# Reading a nanobody interface, one swap at a time

The target is an MSP domain-containing protein from Ascarididae, and the binder is a nanobody.

Target sequence: MPAAGGVSTHTLSNPSGVRLAFKVKSTNNNEYRLRPVYGFVEATGNSPLEITRSAGPPKNDKLVIQFKEAAADASDAAPLFKEGALLGELTLPLNAA

Starting nanobody sequence: QVQLVESGGGLVQAGGSLRLSCGASGTISNILRMGWYRQASGKQRELVASISNVGNIDYADSVKGRFTISRDNAKNTVYLQMNSLKPEDTAVYYCKAIVFYSFSIPDYWGQGTQVTVSS

Predicted starting complex, target first:
Amino acid sequence: MPAAGGVSTHTLSNPSGVRLAFKVKSTNNNEYRLRPVYGFVEATGNSPLEITRSAGPPKNDKLVIQFKEAAADASDAAPLFKEGALLGELTLPLNAA
Amino acid sequence: QVQLVESGGGLVQAGGSLRLSCGASGTISNILRMGWYRQASGKQRELVASISNVGNIDYADSVKGRFTISRDNAKNTVYLQMNSLKPEDTAVYYCKAIVFYSFSIPDYWGQGTQVTVSS
């Protein structure tokens, strides 16, 4: 991510046969905006993830993505993350140059 | 690509114990969850136990208190300690791993190991 700010678009890909829900957060909400914060990735499908950074000094921030299995009839991802065990959790570096 | 190798299956008398192992190798950046599923003859594959990379554990009701899942992150290996085995535990046991790689979240299955519990 550039220190002067910018938008980086990624594609979450789910090649499995199991529908997934995800929640995304950053360790620096003042300089990062994430879209969407909650979402689904359909079985064998894809979902965009947009990361927008405001201009600011370089920092060693992190992106955290939580995953859950989702029922086919679930309409909202957010309630799924209020309780229950996660499928897994991922921490990735958000490096600004 | 991730390869899963199961071991530890076999024939055991009711009341006995077995320990299954599943080692993961290949392109392993982040394994989000590893676990065991089983399929008895004529039945659908069912979850037995799984453990996430942050330590969240899920057990099937039928094995709670008898089976224990654990994970050695340094070896990318998951274990299933099966105690107080019953004939109903007879099945092919499959290892599954859910992996994050380059914004992709694939799953992988092992070939399966037979567990037979005789009375």
């Amino acid at each position: 991510m550039p220190a002067a700010g910018g938008v980086s678009t990624h594609t979450l890909s789910n090649p499995s046969g199991v529908r997934l829900a995800f929640k995304v957060k950053s360790t620096n909400n003042n300089e990062y905006r994430l879209r969407p914060v909650y979402g689904f990735v359909e079985a064998t499908g894809n979902s965009p993830l947009e990361i927008t950074r405001s201009a600011g000094p370089p920092k060693n921030d992190k992106l955290v993505i939580q995953f859950k299995e989702a029922a086919a009839d679930a309409s909202d991802a957010a309630p799924l993350f209020k309780e229950g065990a996660l499928l897994g959790e991922l921490t990735l570096p958000l490096n600004a140059a | 690509q991730v390869q899963l190798v199961e071991s530890g299956g076999g024939l055991v008398q009711a009341g006995g114990s077995l320990r299954l192992s599943c080692g993961a190798s290949g392109t392993i950046s982040n394994i989000l969850r590893m676990g065991w599923y089983r399929q008895a003859s004529g039945k659908q594959r069912e979850l037995v136990a799984s453990i996430s990379n942050v330590g969240n554990i899920d057990y099937a009701d039928s094995v709670k208190g008898r089976f224990t899942i654990s994970r050695d992150n340094a070896k990318n290996t998951v274990y299933l300690q099966m105690n107080s085995l019953k004939p109903e535990d007879t099945a092919v046991y499959y290892c599954k791993a859910i992996v994050f790689y380059s914004f992709s979240i694939p799953d992988y299955w092992g070939q399966g190991t037979q567990v037979t519990v005789s009375s």

The structures and the verdicts on binding below are all computed, and no experiment stands behind them.

## S52D

The starting design is the first template, and a swap joins the template only if the prediction favors it. Residues are numbered sequentially along each chain. Position 52 lies in CDR2, where S52D replaces a small, neutral side chain with a larger, negatively charged one. What does that do?

It makes a much poorer predicted binder, so the template keeps S52. In the template, S52 makes only light contact with the target's L86, L87 and G88. The model cannot place D52 with any certainty, so its contacts can't be compared. One likely reason is size: a spot filled by serine may have little room for more.

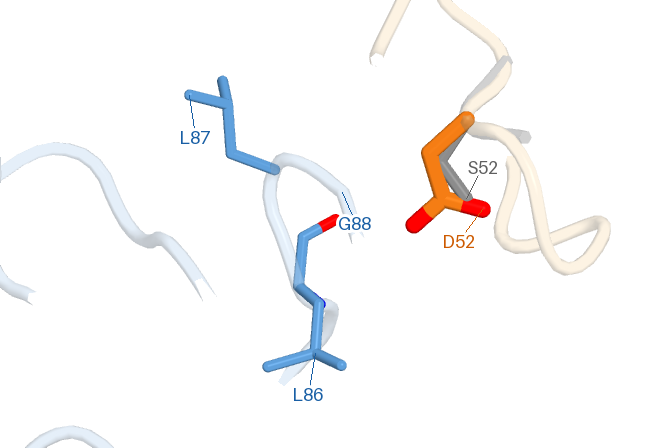
S52D laid onto the earlier design's pose, with the old side chain gray, the new one orange and the target's L86, L87 and G88 blue. These views use one predicted model apiece and draw its polar contacts as dashes; some don't hold up in repeat predictions, and the text doesn't count them.

## N56D

Further along CDR2, N56D keeps nearly the same size and shape but exchanges a neutral amide for a negative charge. Does the charge matter?

The swap is predicted to be helpful, and D56 joins the template. N56 rests against the target's A85. D56 keeps that contact and adds a side-chain H-bond to the backbone of L86. Elsewhere, the binder's F103 loses its contact with the target's L12, yet the design still comes out ahead. The new H-bond probably accounts for some of the gain.

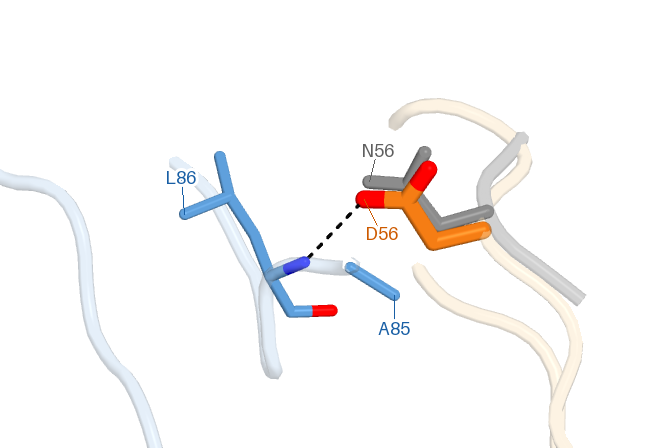
N56D, shown with the target's A85 and L86.

## N53H

N53H, also in CDR2, puts a ring where a short amide was. Both side chains can form H-bonds, so are they interchangeable here?

The prediction says no: this design falls far behind. The template's N53 uses its side chain to H-bond to the backbone of the target's E89, while H53 only grazes that residue. D56 also loses its H-bond to L86. F100 and F103 pick up contacts with F67, L12 and L92, but these don't rescue the design. The bulkier ring perhaps can't take up asparagine's place.

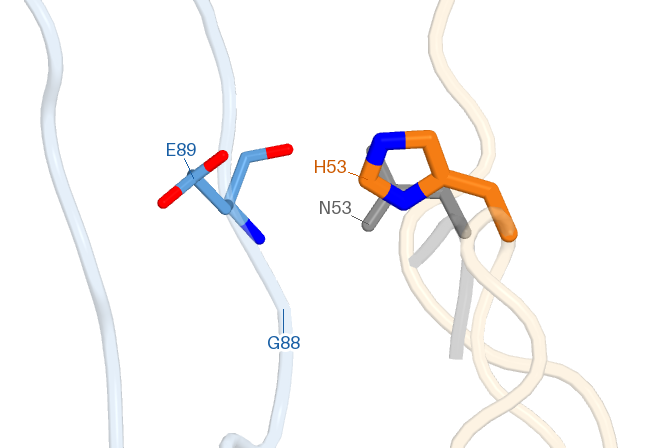
N53H, shown with the target's G88 and E89.

## D56K

What if the aspartate now at position 56 becomes a lysine? D56K reverses the charge and lengthens the side chain.

The result is a far poorer predicted binder, and D56 stays. K56 still lies against the target's A85, but the H-bond to the backbone of L86 is gone. F100 gains a contact with F67, which does not make up the difference. Losing that H-bond is a plausible part of the cost, and the reversed charge may add to it.

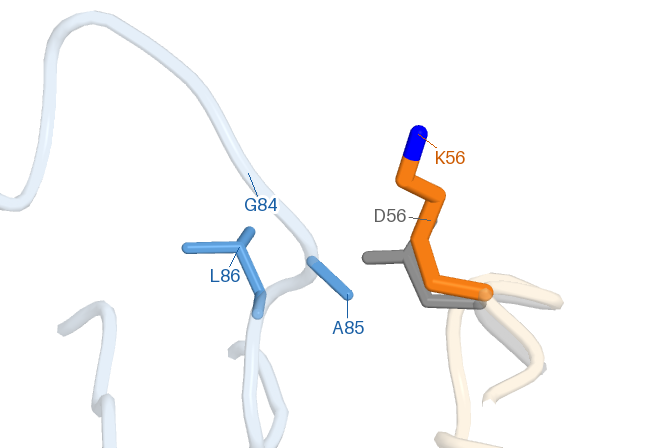
D56K, shown with the target's G84, A85 and L86.

## I105S

Turn to CDR3, where I105S exchanges a bulky, greasy side chain for a small, polar one. How much does the design depend on that isoleucine?

Heavily, according to the model, which ranks the variant far behind the template. I105 sits against the target's L20 and F67, and its backbone H-bonds with the backbone of S13. The position of S105 is too uncertain for its contacts to be read. Serine has little nonpolar surface to offer a leucine and a phenylalanine, which probably hurts.

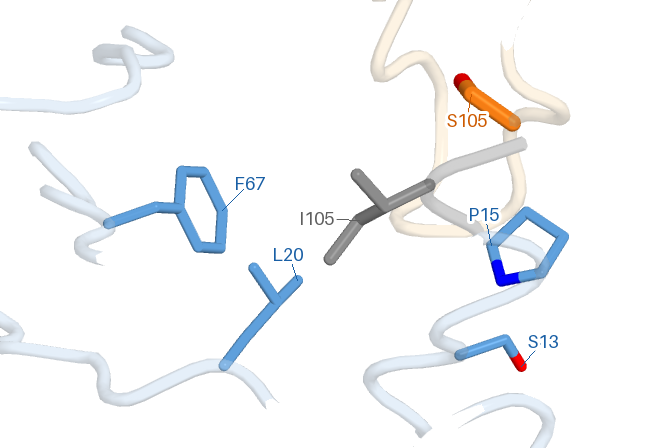
I105S, shown with the target's S13, P15, L20 and F67.

## F103W

Nearby in CDR3, F103W trades one aromatic side chain for a larger one. Is there a use for the extra size?

It comes out ahead in the prediction, so the template now carries W103 as well as D56. F103 touches the target's H10, and its backbone H-bonds with that of S13. W103 keeps both interactions and also reaches L12, L49 and L92. The larger nonpolar surface likely suits this leucine-rich patch.

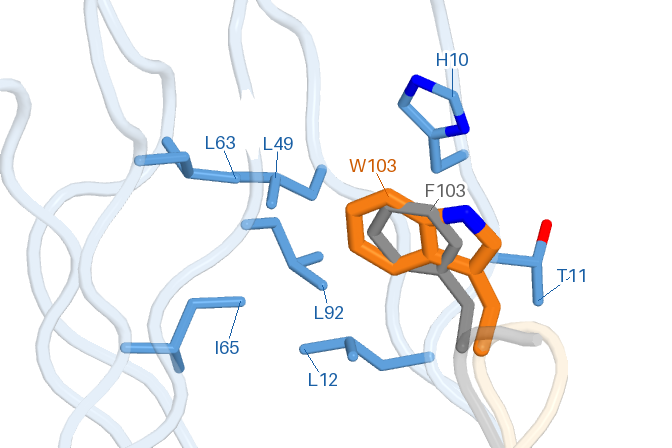
F103W, shown with the target's H10, T11, L12, L49, L63, I65 and L92.

## S104T

Between those two positions sits S104. S104T keeps the hydroxyl and adds a methyl group. Does that small addition change anything?

It is predicted to be harmless, neither gaining nor losing noticeably, and the template keeps S104. Serine makes slight contact with the target's S13 and P15, and threonine settles more firmly against both. So closer contact does not always bring a better prediction. This edge of the interface may simply contribute little.

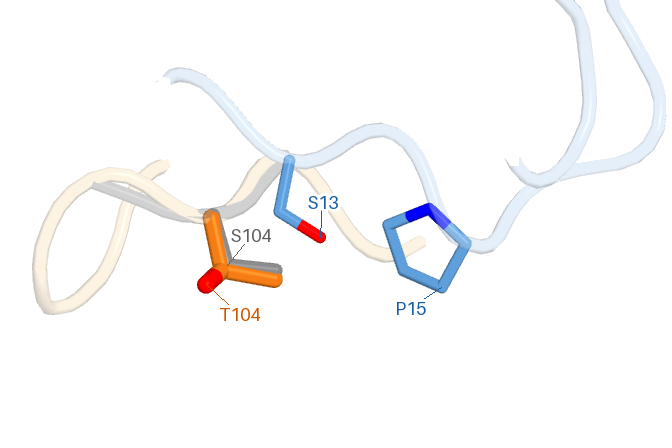
S104T, shown with the target's S13 and P15.

## F100I

F100I, in CDR3, replaces a flat aromatic ring with a smaller, branched aliphatic side chain. Both are nonpolar, so will either one do?

Isoleucine makes a poorer predicted binder, and F100 stays. The phenylalanine lies against the target's L90 and L92. I100 keeps L90, loses L92 and gains F67, while L32 newly meets E89 and W103 meets I65. The list of contacts does not explain the drop. The smaller side chain may fill the space less well, but that is only a guess.

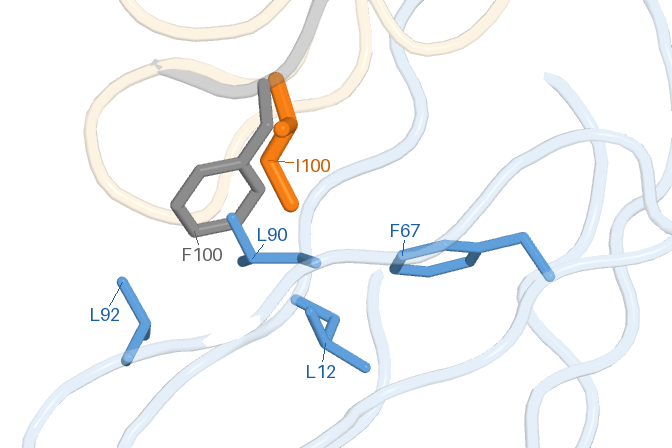
F100I, shown with the target's L12, F67, L90 and L92.

## S52R

Back in CDR2, S52R puts a long, positively charged side chain at position 52. Could extra reach be useful there?

The design is predicted to bind far less well than the template. R52 does press against the target's L86 and G88, where S52 touched only lightly. Meanwhile N30 loses L90, N53 loses its H-bond to the backbone of E89, and V54 loses its contact with E89. A large side chain at this position may disturb its neighbors.

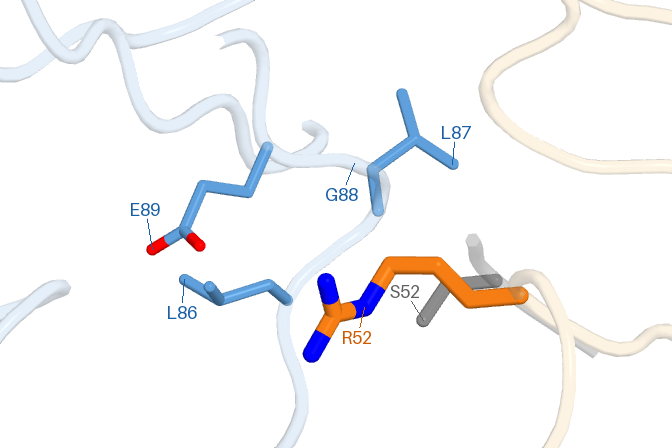
S52R, shown with the target's L86, L87, G88 and E89.

## N53V

N53V removes the amide from this CDR2 position and leaves a compact, nonpolar side chain. Can valine stand in for asparagine?

Not in this model, where the swap is strongly harmful. The side-chain H-bond from N53 to the backbone of the target's E89 disappears, leaving V53 with slight contact there. V54 also comes away from E89. Valine's side chain cannot form H-bonds, so the loss of that one is unavoidable and probably costly.

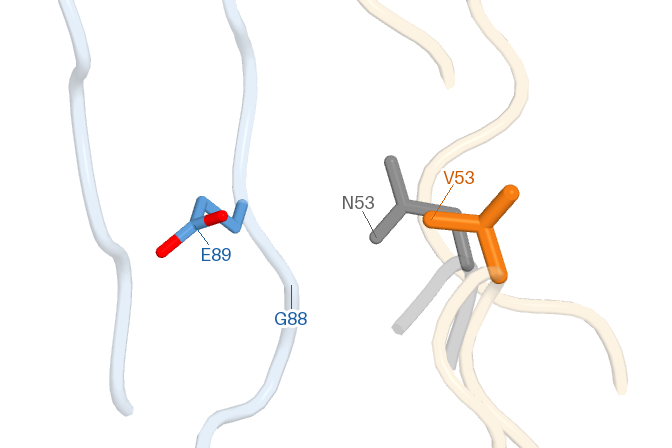
N53V, shown with the target's G88 and E89.

## S52L

The target residues near position 52 include leucines. S52L offers them a nonpolar partner, so does like suit like?

This design also lands far behind the template. L52 lies against the target's G88, but V54 loses E89, and D56 loses both A85 and its H-bond to the backbone of L86. Leucine carries no charge, so charge alone cannot explain the trouble at position 52. Size fits better, since aspartate, arginine and leucine are all larger than serine.

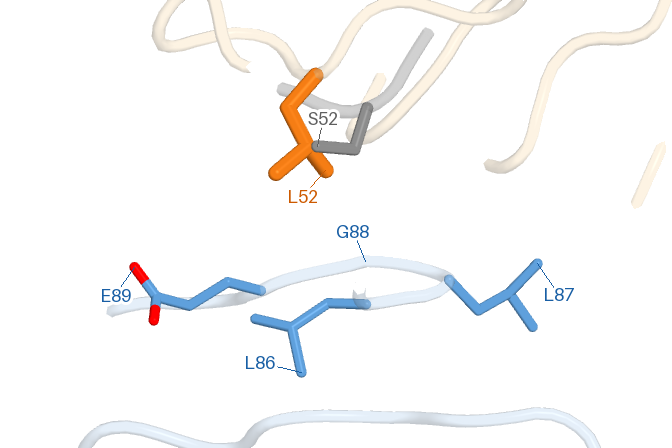
S52L, shown with the target's L86, L87, G88 and E89.

## I105R

In CDR3, I105R brings a long, positively charged side chain to a nonpolar position. Could new polar contacts pay for the change?

They do not: the variant is a far poorer predicted binder. R105 keeps the backbone H-bond with the target's S13 and the contact with L20, and it gains an H-bond to S16. It gives up F67. Around it, F100 gains L12 and F67 but loses L92, and W103 loses L12. Placing a charge in nonpolar surroundings is the likeliest cost.

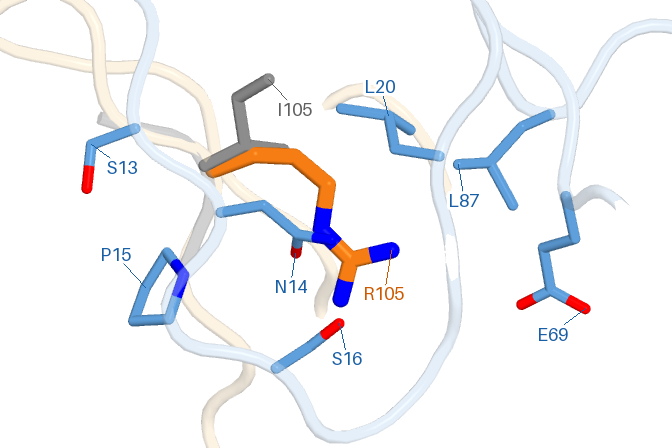
I105R, shown with the target's S13, N14, P15, S16, L20, E69 and L87.

## W103L

W103L, in CDR3, keeps a nonpolar side chain but gives up the aromatic rings and much of the size. Is being greasy enough?

The prediction drops sharply, and W103 stays. L103 holds on to the target's H10 and to the backbone H-bond with S13, but it loses L12, L49 and L92. I105 picks up L12, which is too little to compensate. Leucine is probably too small to cover the patch that tryptophan covers.

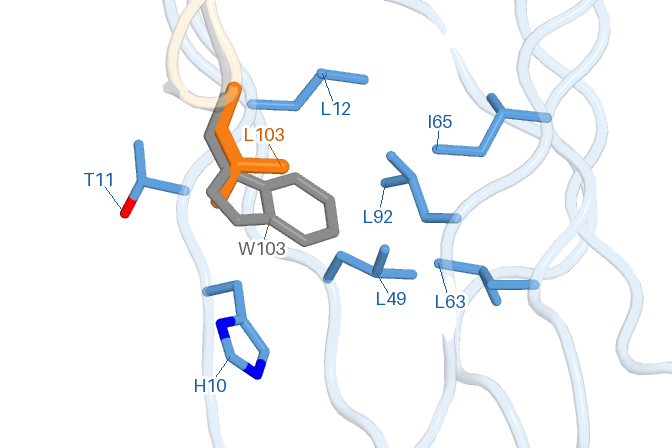
W103L, shown with the target's H10, T11, L12, L49, L63, I65 and L92.

## L32Y

CDR1 has its own nonpolar contact residue, L32. L32Y substitutes a larger aromatic side chain with a polar hydroxyl. How does the interface take it?

Badly, in the model's view: the design is far behind the template. L32 sits against the target's F67 and L90, whereas Y32 has no position that can be trusted, so no new contacts can be described. Tyrosine's added bulk, its hydroxyl or both may be unwelcome beside these nonpolar residues.

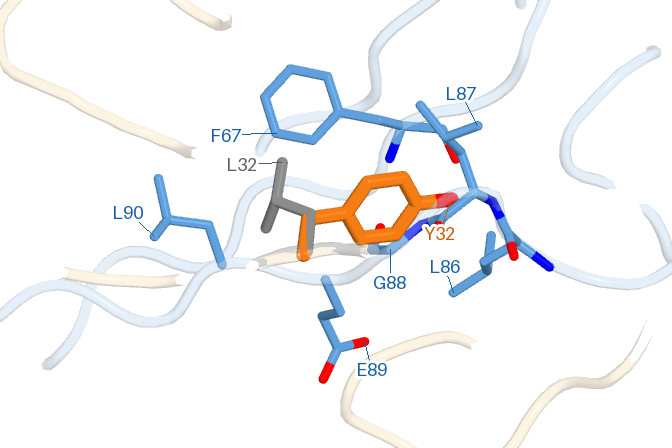
L32Y laid onto the earlier design's pose, shown with the target's F67, L86, L87, G88, E89 and L90.

## P106F

At the next CDR3 position after I105, P106F exchanges a compact, rigid residue for a large aromatic one. Does more surface help here?

The swap is predicted to be harmful, though not among the most damaging. P106 makes only faint contact with the target's P15, and F106 lies squarely against it. I105 also gains a backbone H-bond with S16, while W103 loses L12. These contacts do not clearly explain the poorer result. Losing proline's rigidity may matter, but nothing here tests that.

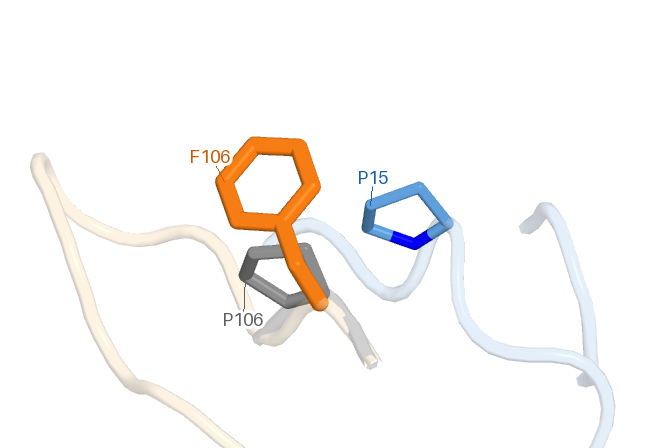
P106F, shown with the target's P15.

## N53Q

N53Q is the gentlest change to this CDR2 position so far, keeping the amide and adding one carbon to the side chain. Is the amide all that counts?

Apparently not, because this too is a far poorer predicted binder. Q53 loses the H-bond to the backbone of the target's E89 and only skims that residue, and V54 loses E89 as well. Glutamine has the same amide as asparagine, so the extra length is the likely problem.

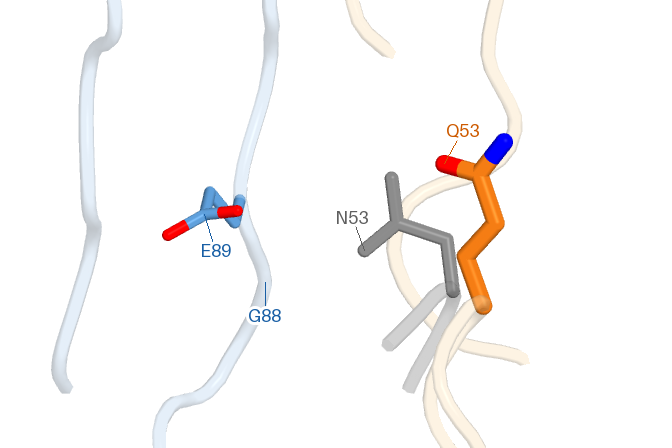
N53Q, shown with the target's G88 and E89.

## I105V

I105V trims one carbon from the CDR3 isoleucine and leaves it branched and nonpolar. Does the missing carbon show?

Hardly: the design is on a par with the template, which keeps I105. V105 retains the backbone H-bond with the target's S13 and the contacts with L20 and F67. W103 loses L12, with no clear effect on the outcome. Keeping a branched, nonpolar side chain is probably what matters here.

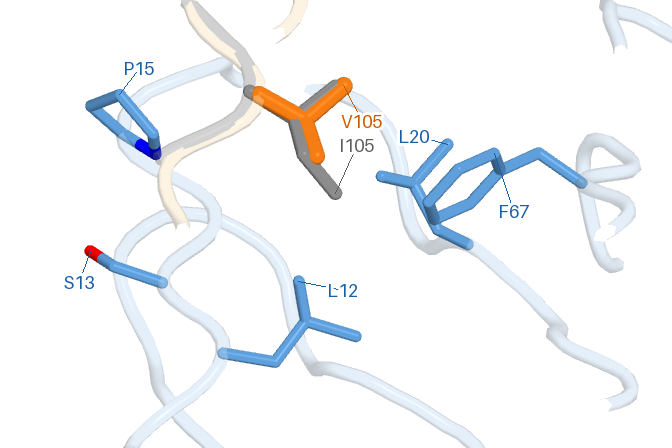
I105V, shown with the target's L12, S13, P15, L20 and F67.

## The final design

The overall best is the template carrying N56D and F103W. It is a far better predicted binder than the starting design, and each swap came out ahead when it was added.

Final nanobody sequence: QVQLVESGGGLVQAGGSLRLSCGASGTISNILRMGWYRQASGKQRELVASISNVGDIDYADSVKGRFTISRDNAKNTVYLQMNSLKPEDTAVYYCKAIVFYSWSIPDYWGQGTQVTVSS

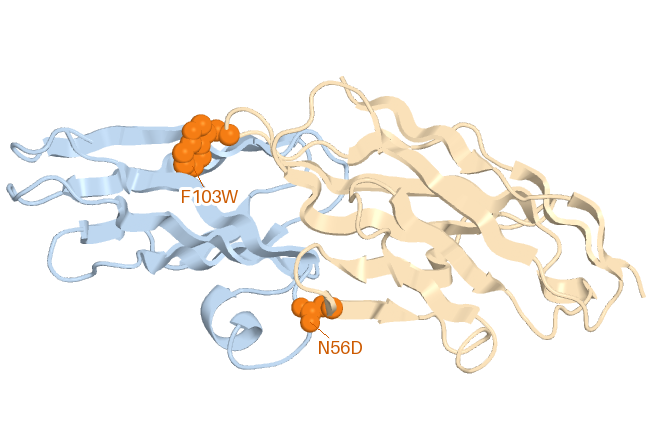
The whole final complex, with the target pale blue, the binder pale orange and the side chains that differ from the start, D56 and W103, as orange spheres.

## What this target wants from a binder

The predictions favor a nonpolar CDR3 set against the target's nonpolar strands. Position 103 wants a large aromatic: tryptophan is predicted to beat phenylalanine, and leucine falls well short of tryptophan. Position 100 favors phenylalanine over isoleucine, for reasons the contacts leave open. Position 105 wants a branched, nonpolar side chain; isoleucine and valine do about equally well, while serine and arginine do not. In CDR1, leucine at 32 is favored over tyrosine.

CDR2 calls for precision along the target's A85 to E89 stretch. Position 53 wants asparagine, whose side chain H-bonds to the backbone of E89; histidine, valine and glutamine all lose that bond. Position 56 favors aspartate, which H-bonds to the backbone of L86, over asparagine or lysine. Position 52 wants to stay small, since every larger replacement tried there is predicted to be much worse.

At the edge of CDR3, serine and threonine are equally acceptable at 104, and proline is preferred to phenylalanine at 106. R33, I98 and D107 also touch the target in the final design, but no swap tests them.

The things to avoid are bulk at 52, a lost H-bond at 53 or 56, and polar or charged side chains at 105. It is also unwise to judge a swap by its new contacts alone: several designs gain some and are still predicted to bind less well.